Editing a nanobody against a RelE/ParE family toxin

How does a binder grip a surface where greasy and charged side chains sit side by side? This site on an Actinomycetes RelE/ParE family toxin, from a type II toxin-antitoxin system, is mostly helical and mixes leucine, valine and alanine with arginine, histidine and glutamate. Covering its nonpolar parts also takes water from nearby charges, which then need other partners.

Target sequence: MDIDWPADFGAWLDRLEAEARAGDHRSRLKLVLTARALDQLRKLTEPPSRDEETATLRWVRQSRRYLLWRVSHAYHPEVAIRLVCWFPPESGTVVVALFAGDKARMGDVFYNSVAARADALIDQWKRETSYEEKP

Starting nanobody: EVQLVESGGRLVRTGGSLRLSCAASGLTGVTISMSWFRQAPGKEREVVADIAAETGKTWHADFVKGRFTISRDNAKNTVYLQMNSLKPEDTAVYYCARLEGEWGIYQEHWGQGTQVTVSS

Predicted structure:
């Protein structure tokens, strides 16, 4: 599937790439793991159904306005990349709304706020791209 | 086609030294970083050292700090690992890797590995 994102996620990725190019080891690791998560999305031929979860691709139970998915990677002891994304209906595109966090100690309160933030960022992406949902 | 070829791995005695090389060909993108990894039999692959392609800034894992040194020659598209004070625990297949890309499109390339064996 094609990957797109709102401007705020693009800015986060640009900063991460710049830090990795400058030689920051932790940022390099984050970039590699982010690239693996994005590659999983790129390899999808169609949006997943709720019963098609994997160890690294799971729907967000706190989803409200949009059905959100969380994509990650195999366990790494130093870093845990979690991206939140949405699959627009009847599209070959997946929208990566935000980076949810790289720390293991994120509780339920955090995930409630992640869903609200992701919805807002998807609305921003719709405005940026003049997206129109078909009837 | 990007190809990475490691060389220099061999049998050495404890306390000895080796220099590993990794030559790249077919590069079409921007290199972000170059790395050495190692994998001992029955163990997971682990990062040994990194070097930033642009700045030359290095990082070394604690278990090799002071003994191994990563370096690069961008003109030759080659990354090196100088390995000193070798221990039997350093016995592994050593792999080089390159992270290339920009603008959300990244590719990780790996060599086939070179065997380093450190005898008592």
């Amino acid at each position: 599937m094609d990957i797109d994102w709102p401007a705020d996620f693009g800015a986060w990725l640009d900063r991460l790439e710049a830090e990795a190019r400058a030689g920051d080891h932790r940022s390099r690791l984050k970039l590699v793991l982010t690239a693996r998560a994005l590659d999983q999305l790129r390899k999808l031929t169609e949006p997943p159904s709720r019963d098609e979860e994997t160890a690294t691709l799971r729907w967000v139970r706190q989803s409200r306005r949009y059905l959100l998915w969380r994509v990650s990677h195999a366990y790494h002891p130093e870093v845990a990349i979690r991206l939140v994304c949405w699959f627009p209906p009847e599209s070959g595109t997946v929208v990566v709304a935000l980076f949810a966090g790289d720390k293991a100690r994120m509780g339920d309160v955090f995930y409630n706020s992640v869903a609200a933030r992701a919805d807002a960022l998807i609305d921003q992406w719709k405005r940026e791209t003049s997206y129109e949902e078909k009837p | 086609e990007v190809q990475l070829v490691e060389s220099g791995g061999r049998l050495v005695r404890t306390g000895g030294s080796l220099r590993l090389s990794c030559a790249a060909s077919g590069l079409t993108g921007v290199t972000i970083s170059m790395s050495w990894f190692r994998q001992a039999p029955g163990k997971e692959r682990e990062v040994v050292a990194d070097i930033a392609a642009e700045t030359g800034k290095t990082w070394h894992a604690d278990f090799v700090k002071g003994r191994f040194t990563i370096s690069r020659d961008n003109a030759k598209n080659t990354v090196y690992l100088q390995m000193n004070s070798l221990k039997p625990e350093d016995t592994a297949v050593y792999y080089c890797a390159r992270l290339e890309g920009e603008w959300g499109i990244y590719q990780e390339h790996w060599g086939q590995g070179t065997q380093v064996t450190v005898s008592s």

All structures and changes in binding here are computed, and none is measured. Residues are numbered sequentially along each chain. Each round edits the parent, the best nanobody so far.

Round 1. Binder W59, in CDR2, rests against target H25. Is the effect of W59->T on affinity positive, negative, or null? Prediction: Strongly negative. The variant has no reliably modelled pose. This parent may depend on the broad indole ring to cover the histidine.

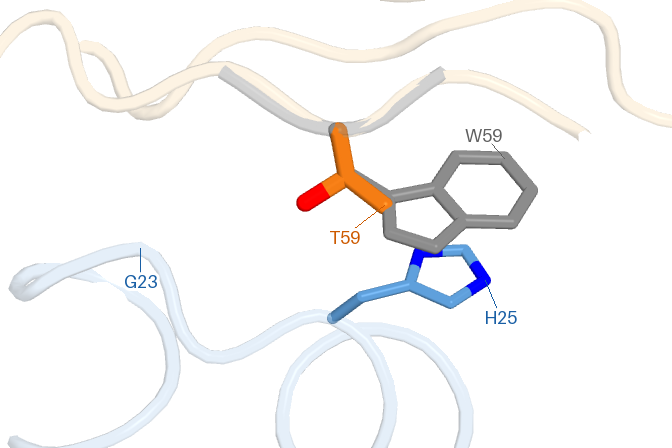
W59->T near target G23 and H25, with the old side chain gray, the new one orange and target residues blue. Only one of the repeated predictions is pictured each time, with dashes for its possible hydrogen bonds; the description keeps to bonds found in a majority of the models.

Round 2. Binder E108, in CDR3, forms a salt bridge with target R36. With E108->M, does binding go down? Prediction: Yes, it drops sharply. No dependable pose emerges, but neutral methionine cannot pair with arginine's charge, which is the likely cost.

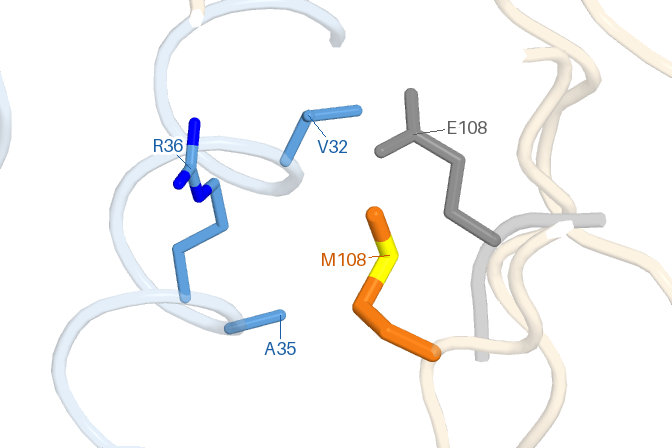
E108->M with target V32, A35 and R36.

Round 3. Binder Y106, in CDR3, lies against target L13, E17, L31 and A35 and hydrogen-bonds to E17. Weaker or stronger: the binder with Y106->N? Prediction: Much weaker. Its placement is uncertain. Small, polar asparagine probably suits this largely nonpolar patch poorly.

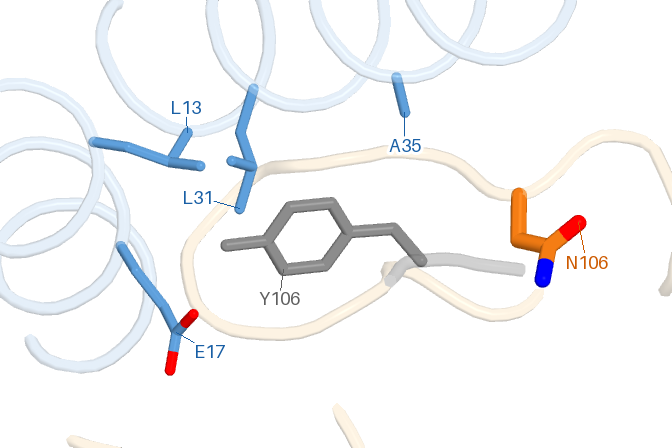
Y106->N, laid onto the parent's pose, with target L13, E17, L31 and A35.

Round 4. In CDR3, binder E102 grazes target E17 and R21, while Y106 covers the patch just described. Would the nanobody bind better or worse after E102->D and Y106->R? Prediction: Far worse, with no trustworthy pose. A charge among the target's leucines is the likelier culprit, though the edits are not tested apart.

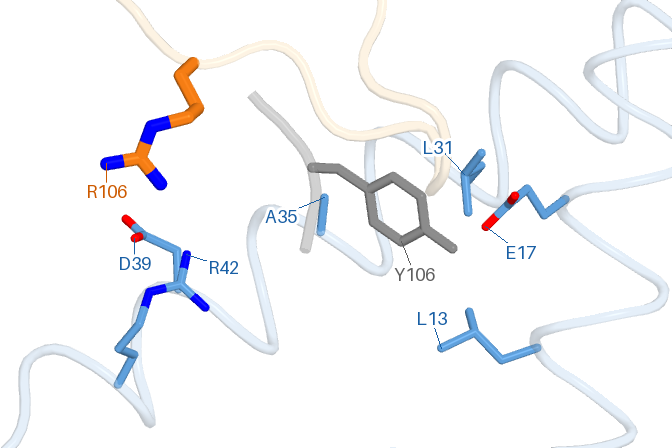
Y106->R, laid onto the parent's pose, with target L13, E17, L31, A35, D39 and R42.

Round 5. Binder E54, in CDR2, only brushes target R21. If E54->Q is made, is the result a stronger or weaker binder? Prediction: Neither, and the parent stays. Glutamine's contact is just as slight, suggesting that the charge here contributes little.

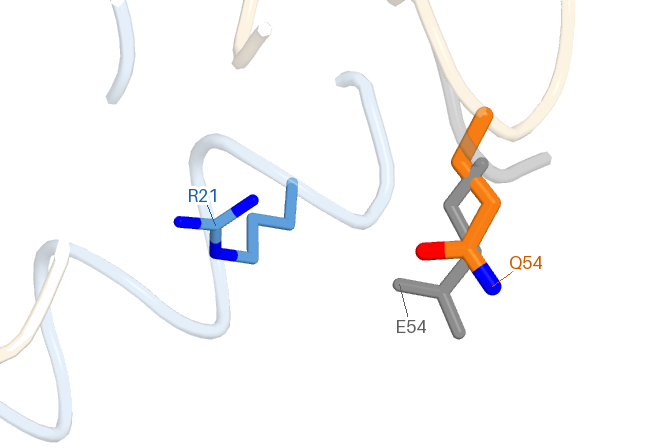
E54->Q with target R21.

Round 6. In CDR1, binder V30 skims target R21, and binder S33 sits against target R28. Is the effect of V30->D with S33->F positive, negative, or null? Prediction: Positive, and both edits enter the parent. D30 forms a salt bridge with R21. F33 spans target R28 and V32, while binder L99 loses touch with V32. Charge pairing, wider packing or both could explain the gain.

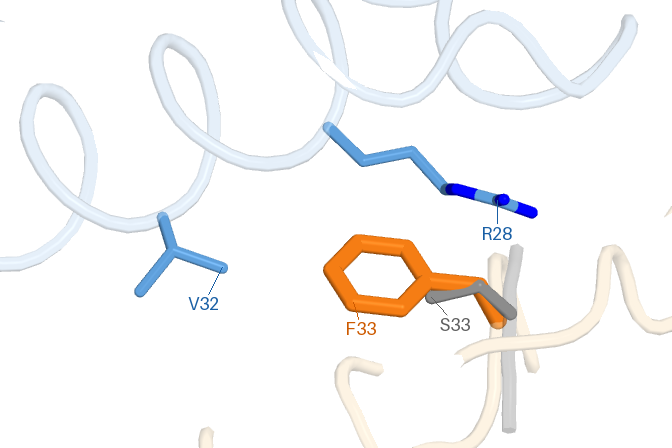
S33->F with target R28 and V32.

Round 7. Binder T31, in CDR1, hardly reaches target R21. With T31->Y, does binding go down? Prediction: Yes, it drops. Tyrosine engages R21 no better, and although binder S35 gains a hydrogen bond to target R28, binder D30 loses its salt bridge. The bulky ring may shift the loop.

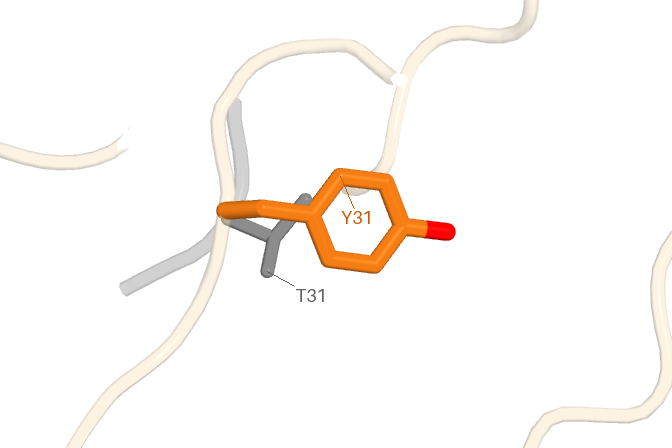
T31->Y, with no target residue near enough to draw.

Round 8. Binder T58, in CDR2, has no lasting contact with the target. Weaker or stronger: the binder with T58->Q? Prediction: Neither, so the edit is left behind. Glutamine also finds no steady partner, which probably explains the indifference.

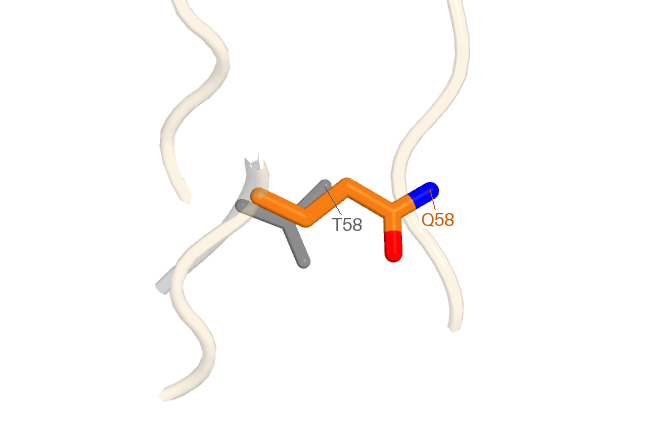
T58->Q, with no target residue within drawing distance.

Round 9. Binder W103, in CDR3, hydrogen-bonds through its backbone to target E17. Would binding be better or worse after W103->D? Prediction: Better, and this becomes the parent. The backbone bond survives, but aspartate sits near target D14 and E17, where like charges should repel. The contacts do not explain the gain.

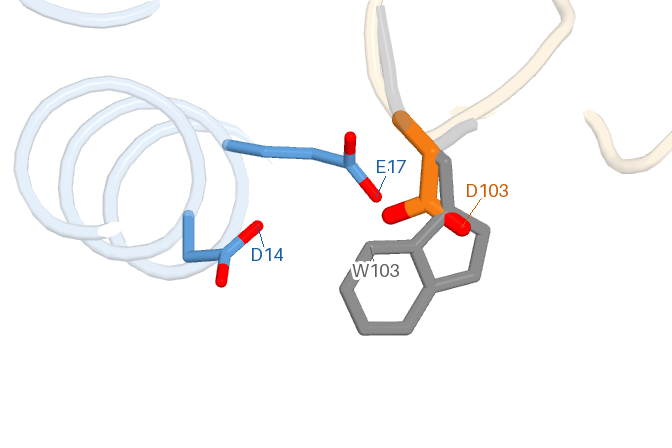
W103->D with target D14 and E17.

Round 10. Binder D50, in CDR2, hydrogen-bonds to target H25 and lies against target R28, forming a salt bridge. Does D50->K give a stronger or weaker binder? Prediction: Far weaker. The complex cannot be modelled reliably. Reversing the charge probably sets lysine against the positive R28.

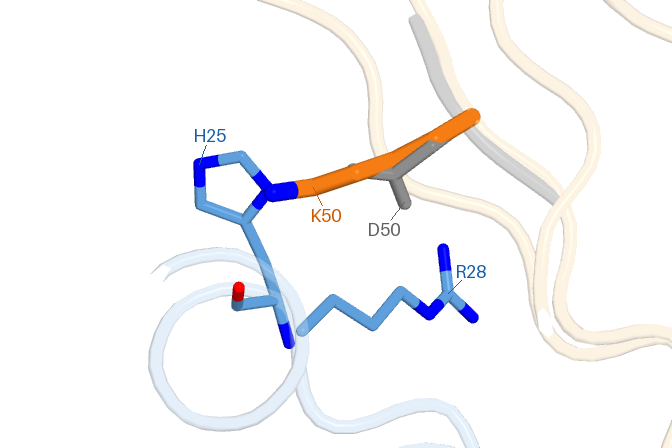
D50->K, laid onto the parent's pose, with target H25 and R28.

Round 11. Binder D50 still engages target H25 and R28, while its neighbour I51 only grazes R28. Is the effect of D50->S with I51->L positive, negative, or null? Prediction: Roughly null, and the parent stays. S50 touches R28 but gives up the salt bridge and hydrogen bond, and L51 has no steady contact. Binder T55 gains packing and a hydrogen bond with target A22, which may compensate.

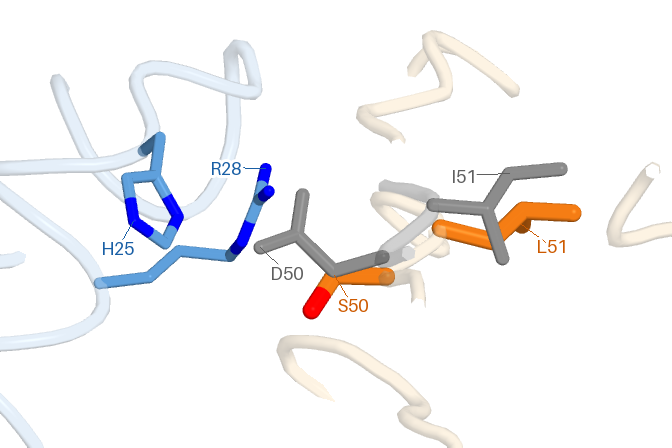
D50->S and I51->L with target H25 and R28.

Round 12. Binder G101, in CDR3, makes a backbone hydrogen bond to target R21. With G101->K, does binding go down? Prediction: No, it goes up, and the edit is carried forward. K101 instead lies against target E17 and forms a salt bridge with it, while binder I105 reaches target R42. Binder D103 loses its backbone bond to E17, but like-charge contacts also disappear, between binder E102 and target E17 and between binder D103 and target D14. Better charge matching is the likely benefit.

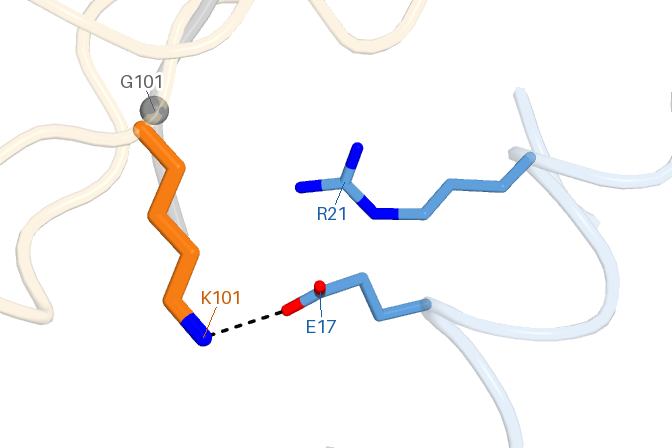
G101->K with target E17 and R21.

Round 13. Binder F33 covers target R28 and V32, and binder Y106 occupies the leucine patch, hydrogen-bonded to target E17. Weaker or stronger: the binder with F33->I and Y106->P? Prediction: Neither, and the parent stays. I33 keeps only R28. P106 loses E17 but meets target L13, L31, A35 and L38. Binder L99 and T55 pick up target V32 and A22 respectively, and binder I105 trades target R42 for W5. Unlike asparagine or arginine, proline keeps the patch under nonpolar cover, which may suffice alongside these adjustments.

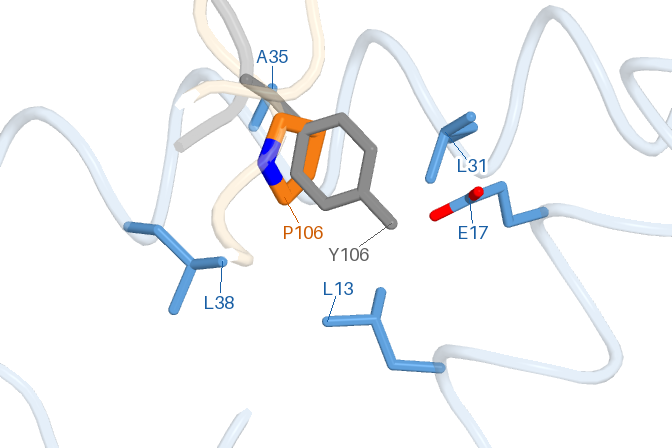
Y106->P with target L13, E17, L31, A35 and L38.

Round 14. Binder D30, in CDR1, has a salt bridge to target R21. Would binding be better or worse after D30->N? Prediction: Neither, it should be similar, and D30 stays. Asparagine hydrogen-bonds to R21, so a neutral polar partner seems enough.

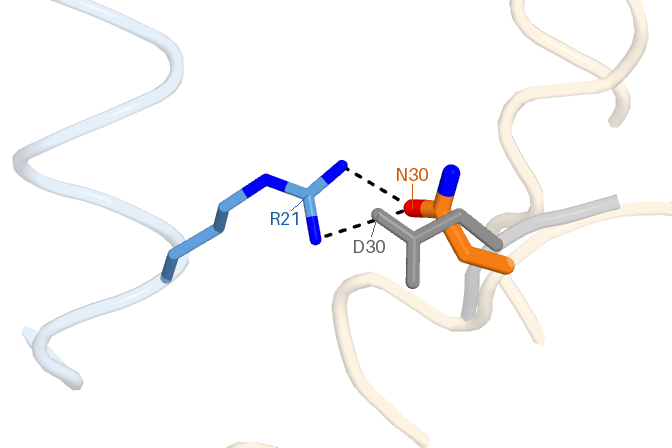
D30->N with target R21.

Round 15. In CDR2, binder K57 touches target G23 and makes a backbone hydrogen bond to target R28, while binder W59 rests on target H25. Do K57->V and W59->T together give a stronger or weaker binder? Prediction: Neither; it is comparable to the parent, which stays. V57 preserves lysine's contacts, and T59 touches H25 and hydrogen-bonds to R28. The threonine so costly in round 1 is tolerated here, perhaps because intervening edits secure the interface, or because V57 helps.

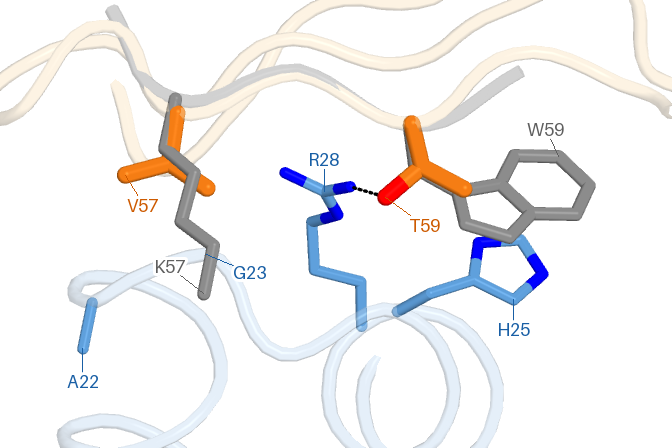
K57->V and W59->T with target A22, G23, H25 and R28.

Round 16. In this parent, binder D50 hydrogen-bonds to target H25 and meets target R28 through packing and a backbone hydrogen bond. Is the effect of D50->L positive, negative, or null? Prediction: Negative. Leucine touches both residues but hydrogen-bonds to neither. Since serine is tolerated alongside I51->L, the trouble may be greasy bulk in a polar spot more than the missing charge.

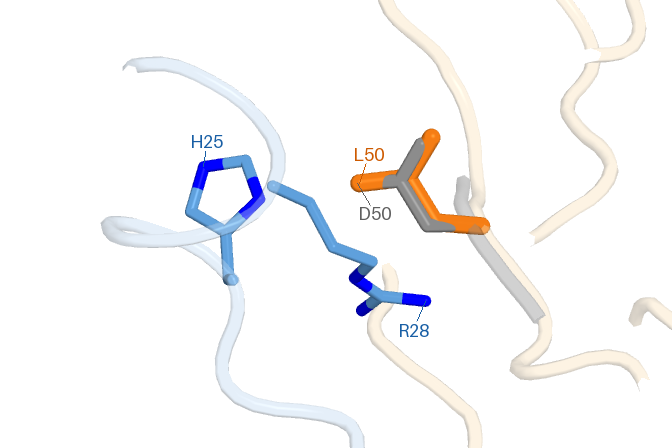
D50->L with target H25 and R28.

The best design overall comes from round 12 and carries V30->D, S33->F, G101->K and W103->D. It is predicted to bind far better than the start, with a confidently modelled interface.

Final sequence: EVQLVESGGRLVRTGGSLRLSCAASGLTGDTIFMSWFRQAPGKEREVVADIAAETGKTWHADFVKGRFTISRDNAKNTVYLQMNSLKPEDTAVYYCARLEKEDGIYQEHWGQGTQVTVSS

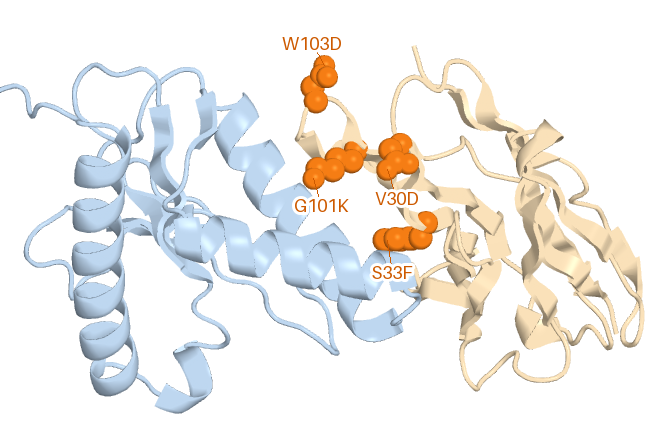
The final complex, with the target pale blue, the binder pale orange and side chains that differ from the start as orange spheres.

What does this target want from a binder? The predictions favor nonpolar cover bordered by complementary polar groups. Binder Y106 covers target L13, L31 and A35, with proline tolerated alongside F33->I. Binder I32 and L99 also meet target L31, and binder F33 spans target R28 and V32. Binder W59 covers target H25, though the need for its ring depends on the surrounding sequence.

Around that packing, the predictions favor binder K101 opposite target E17, binder E108 opposite target R36, and aspartate or asparagine at binder position 30 for target R21. They favor a small polar side chain at binder position 50, beside target H25 and R28, and aspartate over tryptophan at 103, for unclear reasons. On the binder, they argue against lysine or leucine at 50, tyrosine at 31, methionine at 108, and asparagine or probably arginine at 106.